Mutating a minibinder against 6-carboxy-5,6,7,8-tetrahydropterin synthase

The binder covered a loop-rich patch on bacterial 6-carboxy-5,6,7,8-tetrahydropterin synthase, where an exposed leucine and tryptophan lay among charged side chains, with short stretches of strand alongside. Every structure and every effect on binding described here came from computer prediction, and none was measured.

Target sequence: MTQPLVRVTRRLHFNAAHRLYRPEWSDSRNAEVFGPCANPNWHGHNYEIDVTVEGPVHPETGYVMDLGHLKDLVNSSVIDDVDHRNLNLEVPWLEGLNPTTENFVVAIWKRIEPGMPEGVRLSRIVLWETPRNYVEYEGPPSPRTPSPRSPSPSAPEAEGS

Starting binder, 63 residues: GLSPEDEAEYAKLARANPALRDEGRKMNDADRRARARKLFIENGVTNPEKLVDFFASMVELFQ

A model of the two together, with the target as the first chain:
């Protein structure tokens, strides 16, 4: 009996600071390449993150995955480590990475993916650095099941201060 | 800011001690500085005040 596959998304948020720079470069080279993001004053963002999982709809509960469990997984594997933290200096699993939004989303995937329950796969992460600036990642290529094309994400509402 | 050497020392201690930030956020400035100073001294930092100042500034960044 083949159950339909459905994707379910949980959106979460956190605040973190970073600086985009190479420590081995001069200040002028960093400013040329990274612009304002290389400013030596640390810069904070209100990140929003969508975590999408895919799996069969359970015939008795009607769920793909308990969204409270998904929230707890993302909190314990990612948000508890990064919220109100300096991404360059204070997160062990980001050591050695220039924390661009691109590098960050790939690292986040690696934190979340091992916690997927049997029958459920991590399908997509969308990470907003600002309400207008986001990246998405669908994981490494899968030799058994290619990812379907995903719809465009909805930007989060901007929050003041 | 910190010199690159001081940043590396701070980062090593902050990564190893996540409670430093988690508990510091819940305290007033004097108490969080005192706890950070104790942690840094216990971990062999001989002149901790630059790291304490930096830690406090990072907590304030998110206020």
């Amino acid at each position: 009996m083949t159950q339909p596959l459905v994707r379910v998304t949980r959106r979460l948020h956190f605040n973190a600071a970073h600086r985009l720079y190479r420590p081995e470069w001069s200040d002028s080279r960093n400013a040329e390449v990274f612009g304002p993001c290389a400013n030596p004053n640390w810069h904070g963002h209100n990140y929003e993150i969508d975590v999408t999982v895919e799996g069969p709809v359970h015939p008795e509960t009607g769920y793909v995955m308990d969204l409270g469990h998904l929230k707890d997984l993302v909190n314990s594997s990612v948000i508890d480590d990064v919220d109100h933290r300096n991404l360059n200096l204070e997160v062990p699993w980001l050591e050695g990475l220039n924390p661009t939004t691109e590098n960050f989303v790939v690292a986040i995937w690696k934190r979340i993916e091992p916690g997927m329950p049997e029958g459920v796969r991590l399908s997509r992460i969308v990470l907003w650095e600002t309400p207008r600036n986001y990246v998405e990642y669908e994981g490494p290529p899968s030799p058994r099941t290619p990812s379907p094309r995903s719809p465009s994400p909805s930007a989060p509402e901007a929050e003041g201060s | 800011g910190l010199s690159p050497e001081d940043e590396a020392e701070y980062a090593k201690l902050a990564r190893a001690n996540p409670a430093l930030r988690d508990e510091g956020r819940k305290m007033n400035d004097a108490d969080r500085r005192a706890r950070a100073r104790k942690l840094f001294i216990e971990n062999g930092v001989t002149n901790p005040e630059k790291l304490v100042d930096f830690f406090a500034s990072m907590v304030e960044l998110f206020q």

The binder's first helix lay along the target's Asn88 to Glu95, and its second faced His84, Arg85 and Glu90. Its fourth helix set Phe54 and Met58 against the target's Trp42 and reached the strand at Asn15 to Ala17. Each mutant was made from the best design so far, the incumbent, and compared with it.

The first mutation was R15K, in helix 1. The binder's Arg15 hydrogen-bonded to the backbone of the target's Asn88, lay across Leu89, Glu90, Val91, Pro92 and Glu95, and formed a salt bridge with Glu95. The substitution was expected to reduce affinity. Lysine kept the salt bridge but lost the backbone hydrogen bond and the Val91 contact, suggesting that positive charge alone could not replace the broad guanidinium group.

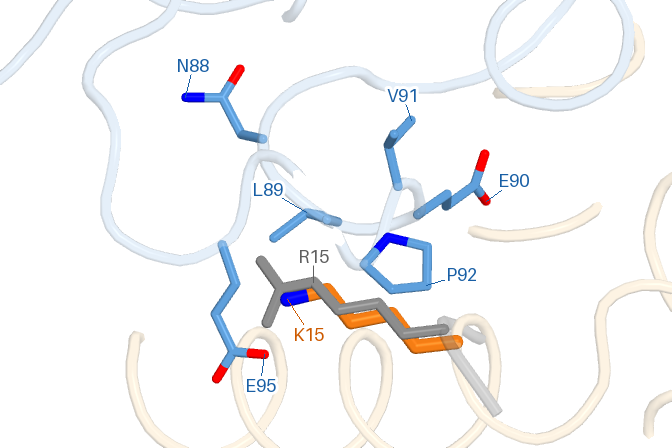
R15K beside the target's Asn88 to Pro92 and Glu95, with the old side chain gray, the new one orange and target residues blue. Only one of the repeated predictions is pictured each time, with dashes for its possible hydrogen bonds; the text counts only contacts that most of the models share.

P18A changed a proline in the binder's second helix that only grazed the target's Arg85. Affinity was expected to fall, and the model could not place this mutant with confidence. So faint a contact hardly explained the result, though the rigid ring may have helped shape the start of the helix.

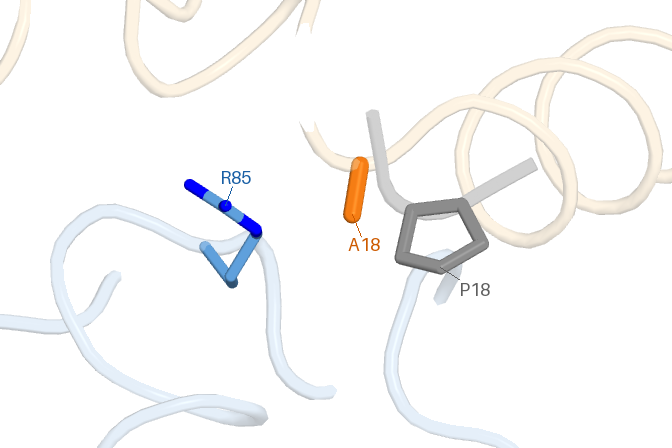
P18A near the target's Arg85.

In helix 1, E7I replaced a glutamate that hydrogen-bonded to the target's Tyr21. Expected affinity stayed about the same, so the starting design remained the incumbent. Isoleucine rested on the target's Leu89 instead, and the binder's Arg15 gained a hydrogen bond to that leucine's backbone. These gains may have offset the lost bond.

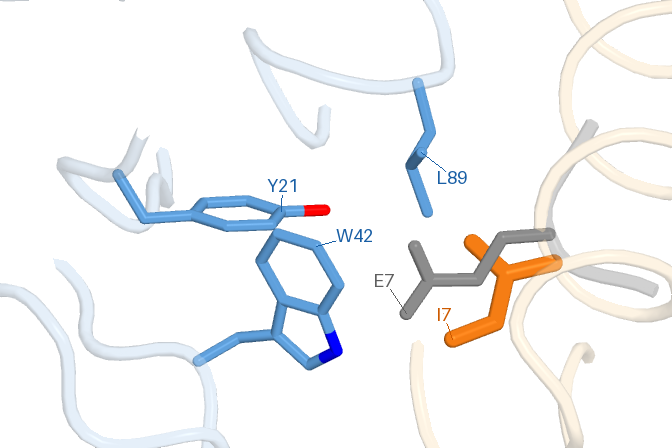
E7I with the target's Tyr21, Trp42 and Leu89.

R15W put an indole in place of the arginine that spanned the target's loop from Asn88 to Glu95. It was expected to leave affinity essentially unchanged and was not kept. Tryptophan hydrogen-bonded to the backbone of Leu89 and covered Glu90, Pro92 and Glu95, while the binder's Glu7 also met Leu89. A flat side chain able to bond to the loop's backbone could apparently do without the salt bridge.

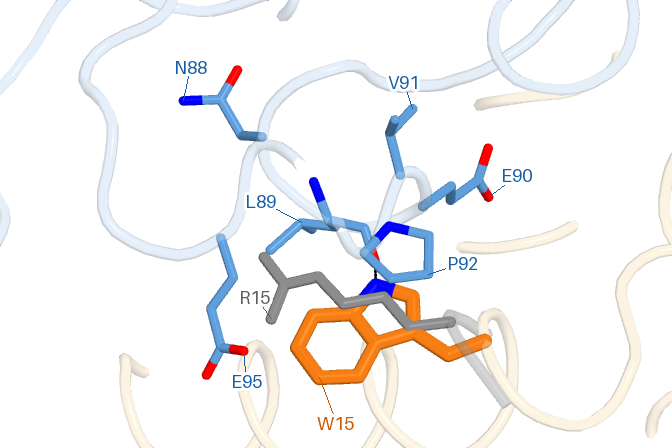
R15W against the target's Asn88 to Pro92 and Glu95.

F62Y added a hydroxyl to the helix 4 phenylalanine, which nestled among the target's Asn15, Ala16, Ala17, His84 and Arg85. This mutant was expected to bind with reduced affinity. Tyrosine still touched Ala17, His84 and Arg85 but had left Asn15 and Ala16, as though the site did not comfortably accept a longer ring with a polar tip.

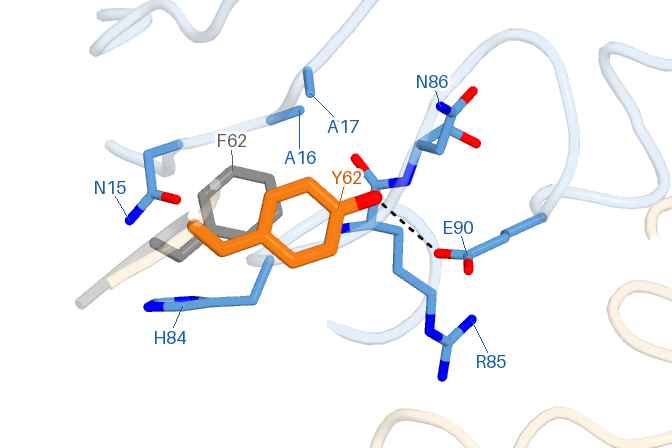
F62Y among the target's Asn15 to Ala17, His84 to Asn86 and Glu90.

One residue earlier, L61F enlarged a binder leucine that made only glancing contact with the target's Ala17 and Trp42. The change was expected to enhance affinity, and the mutant became the incumbent. Phenylalanine settled against Ala17, His43 and Gly44. Alanine and glycine leave a strand's surface exposed, and the ring probably covered ground that leucine could not reach.

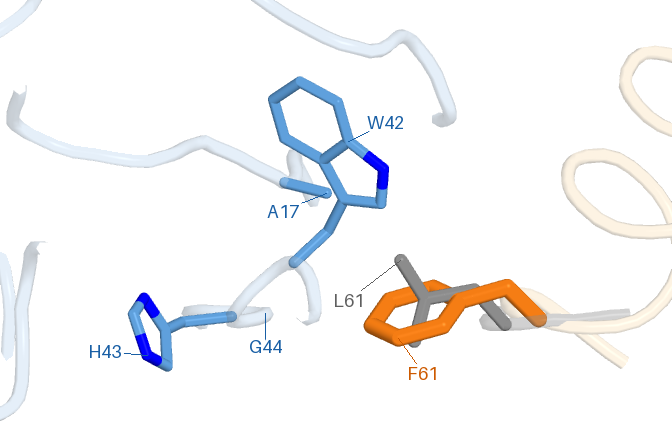
L61F with the target's Ala17, Trp42, His43 and Gly44.

With Phe61 in place, R15H exchanged the binder's arginine, with its bonds to the target's Asn88 and Glu95, for an imidazole. No appreciable change in affinity was expected, and the incumbent stood. Like tryptophan, histidine hydrogen-bonded to the Leu89 backbone and lay on Glu90, Pro92 and Glu95, and the binder's Glu7 again touched Leu89. Even a small ring seemed able to serve.

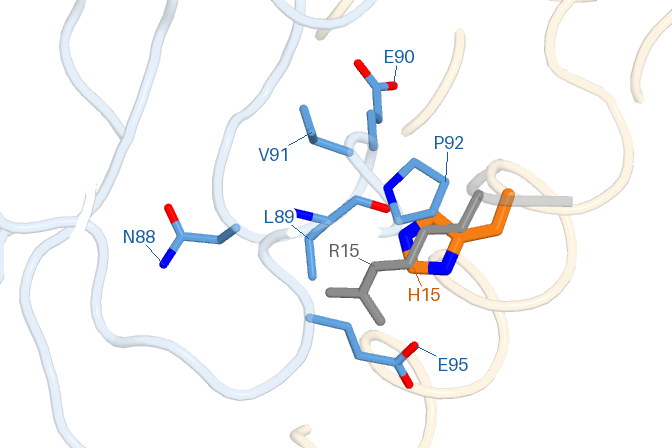
R15H against the target's Asn88 to Pro92 and Glu95.

Y10E removed a helix 1 tyrosine that leaned on the target's Leu89 and Glu90 and hydrogen-bonded to the latter. It was expected to reduce affinity sharply, and no reliable binding arrangement emerged. Glutamate would have left the leucine without its aromatic partner and brought a negative charge near Glu90, either of which could have contributed.

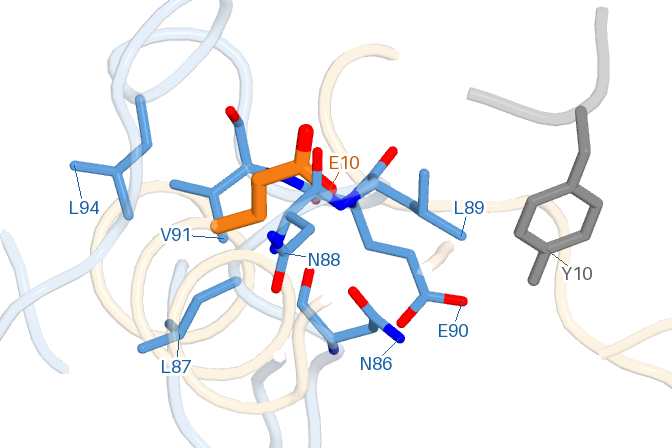
Y10E, laid onto the incumbent's pose, with the target's Asn86 to Val91 and Leu94.

R21K altered the binder's Arg21 in helix 2. This residue hydrogen-bonded to the backbone of the target's His84 and paired with Glu90, but also pressed against the similarly charged Arg85. Lysine was expected to enhance affinity, and it joined Phe61 in the incumbent. It preserved the hydrogen bond and the salt bridge without bringing its charge so close to Arg85, so relief of repulsion was the likely benefit.

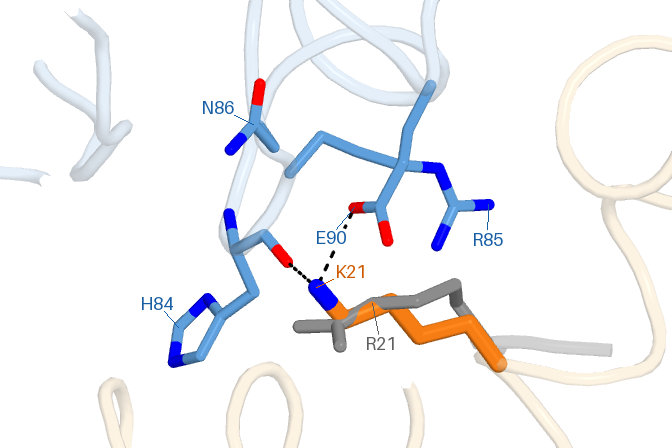
R21K with the target's His84, Arg85, Asn86 and Glu90.

Next door, D22E lengthened by one methylene the binder aspartate that formed a salt bridge with the target's Arg85. A large loss of affinity was expected, and the mutant's position on the target was uncertain. Since the charge was unchanged, the site may have depended on the exact reach of aspartate, though there were no trustworthy contacts to confirm this.

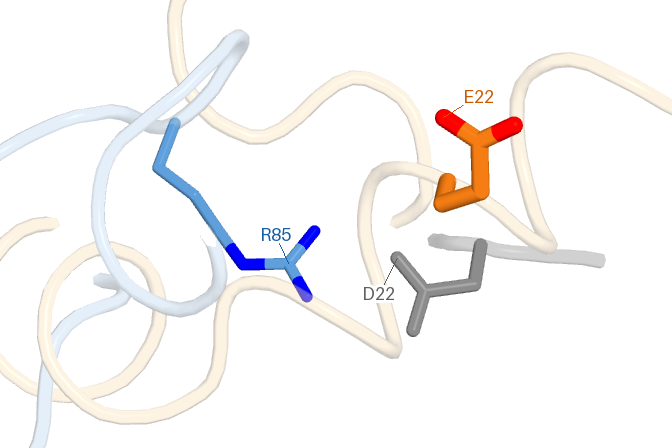
D22E, laid onto the incumbent's pose, beside the target's Arg85.

Y10R offered a positive side chain where the binder's tyrosine had contacted the target's Leu89 and Glu90. This was expected to reduce affinity greatly, and the model found no convincing way to dock it. Arginine might in principle have paired with Glu90. With both charges faring badly, loss of the tyrosine itself looked like the common cause.

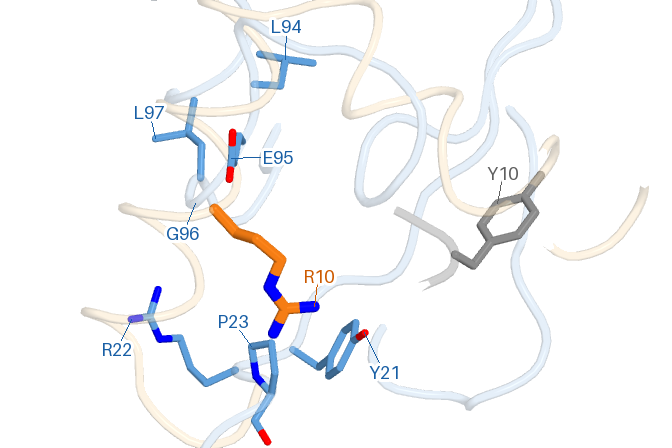
Y10R, laid onto the incumbent's pose, with the target's Tyr21 to Pro23 and Leu94 to Leu97.

F61W further enlarged the binder's ring, which in the incumbent touched the target's Ala17, Trp42, His43 and Gly44. Affinity was expected to hold roughly steady, so phenylalanine stayed. The indole retained His43 and Gly44 but left Ala17 and Trp42, and the binder's Met58 also lost Trp42. The site seemed to tolerate extra bulk without profiting from it.

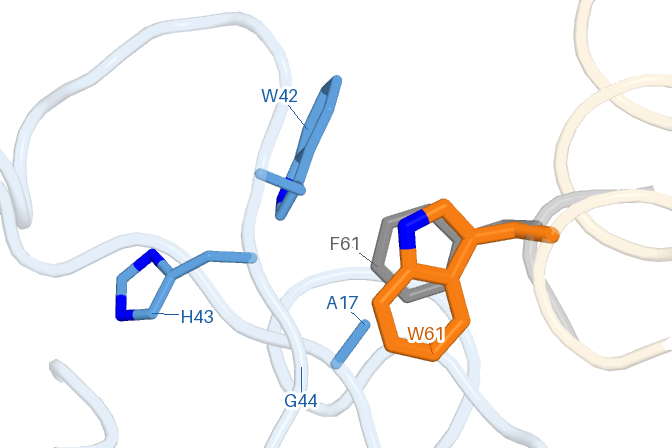
F61W with the target's Ala17, Trp42, His43 and Gly44.

R15N placed a short amide where the binder's arginine had stretched over the target's Asn88 to Pro92 and reached Glu95. The expectation was reduced affinity. Asparagine touched only Glu90 and Pro92. Elsewhere, the binder's Ala14 came away from Glu90, and its Arg25 lost a hydrogen bond to His84. Unlike the two rings, asparagine made no backbone bond and missed Glu95, which probably accounted for the difference.

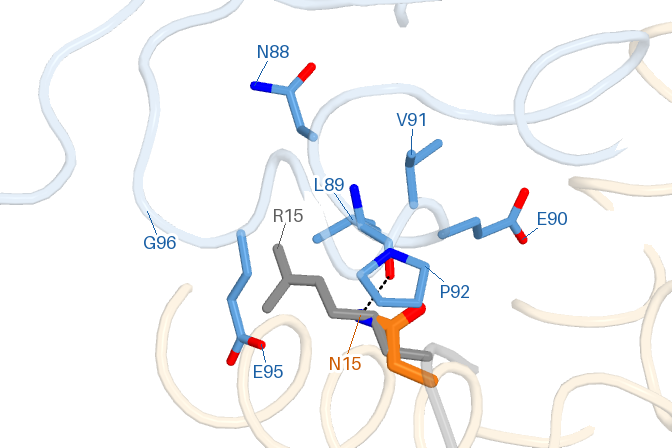
R15N with the target's Asn88 to Pro92, Glu95 and Gly96.

F62Y was then made in the presence of Phe61 and Lys21, with the original ring still seated against the target's Asn15 to Ala17, His84 and Arg85. Here it was expected to reduce affinity severely. Tyrosine kept most of that packing and even hydrogen-bonded to the backbones of Ala17 and Arg85, but the binder's Met58 and Phe61 both lost the target's Trp42. Accommodating the hydroxyl may have shifted helix 4 at a cost the new bonds could not repay.

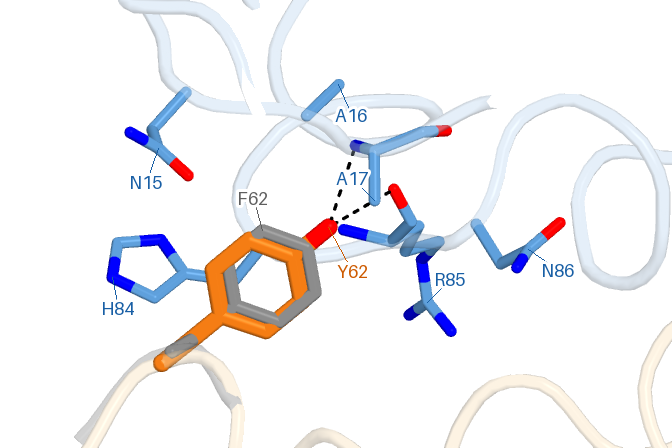
F62Y among the target's Asn15 to Ala17 and His84 to Asn86.

F61Y added the same hydroxyl to the neighboring binder ring, which lay over the target's Ala17 and Trp42 to Gly44. It was expected to be about neutral for affinity, and the incumbent was retained. Tyrosine touched only Gly44, hydrogen-bonding to its backbone, while the binder's Met58 lost Trp42. The polar contact perhaps balanced the forfeited packing.

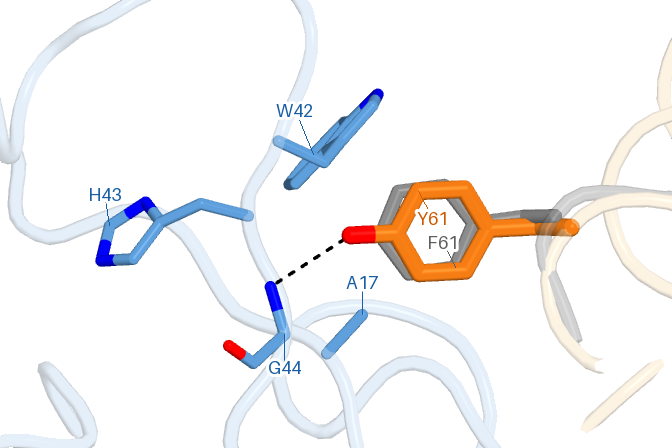
F61Y with the target's Ala17, Trp42, His43 and Gly44.

In helix 2, R25L replaced an arginine that both lay against and hydrogen-bonded to the target's His84. Enhanced affinity was expected, and Leu25 was carried forward with Lys21 and Phe61. Leucine kept only the packing on His84, and the binder's Lys21 no longer packed against Glu90, though their salt bridge survived. The contacts did not explain the gain. Possibly a compact nonpolar group suited the histidine ring better, or it helped to remove positive charge from the vicinity of the target's Arg85.

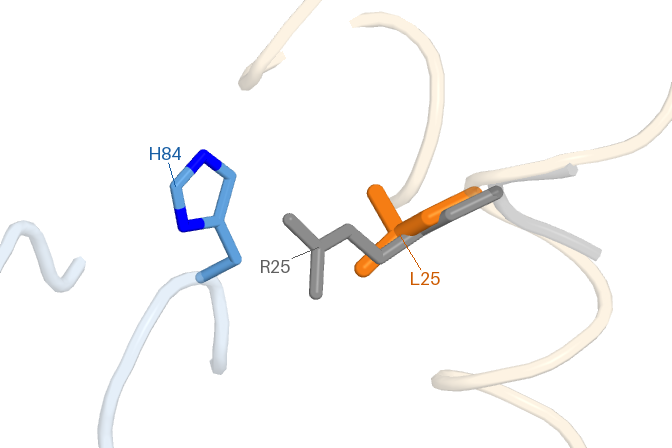
R25L beside the target's His84.

R15K was revisited in this incumbent, whose arginine still bonded to the target's Asn88 backbone and Glu95 and covered the loop between them. Once more the mutation was expected to reduce affinity. Lysine held the salt bridge and this time Val91, but again made no backbone hydrogen bond. The binder's Glu7, Tyr10 and Ala14 lost contacts with the target's Tyr21, Leu89 and Glu90, respectively, suggesting that the arginine helped seat the whole helix.

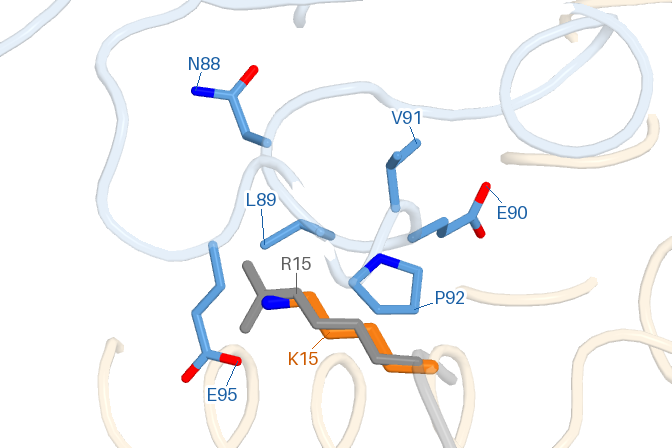
R15K against the target's Asn88 to Pro92 and Glu95.

Y10K substituted a flexible amine-tipped chain for the binder's tyrosine on the target's Leu89 and Glu90. Affinity was expected to drop steeply, and the modelled complex was too uncertain to interpret. As with glutamate and arginine, a charged chain apparently could not reproduce the combination of a ring and a hydroxyl.

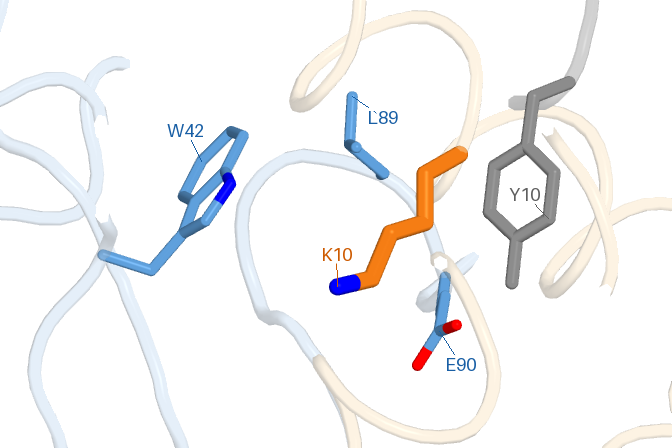
Y10K, laid onto the incumbent's pose, with the target's Trp42, Leu89 and Glu90.

The best design overall carried L61F, R21K and R25L. Its interface was predicted with confidence, and it was expected to have greatly enhanced affinity relative to the start.

Final binder: GLSPEDEAEYAKLARANPALKDEGLKMNDADRRARARKLFIENGVTNPEKLVDFFASMVEFFQ

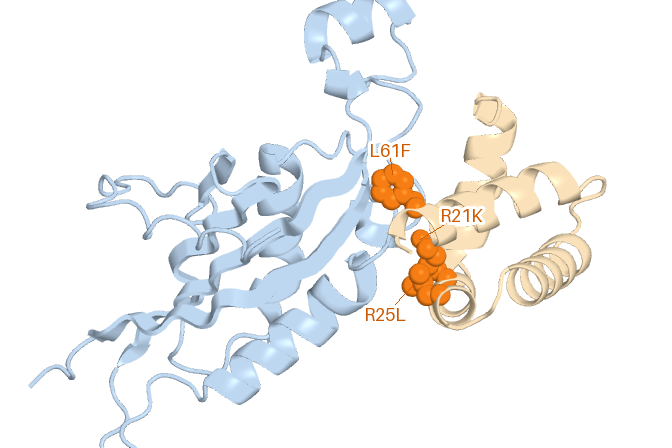
The whole final complex, with the target pale blue, the binder pale orange and the side chains that differ from the start as orange spheres.

Along the target's loop from Asn88 to Glu95, the predictions favored tyrosine at binder position 10, covering Leu89 and bonding to Glu90. Every charged replacement tried there was very costly. Position 15 did best with a flat side chain that hydrogen-bonded to the loop's backbone: arginine, tryptophan or histidine rather than lysine or asparagine. Position 7 accepted either glutamate or isoleucine.

Around the target's His84, Arg85 and Glu90, they favored lysine over arginine at binder position 21 and leucine over arginine at 25. They also favored keeping proline at 18 and the short aspartate at 22, where even glutamate was poorly tolerated.

On the target's strands and Trp42, beside the binder's untested Phe54 and Met58, the predictions favored an aromatic ring at position 61, with tryptophan and tyrosine offering nothing over phenylalanine. At position 62 they favored plain phenylalanine and argued against adding a hydroxyl, even when it found hydrogen-bonding partners.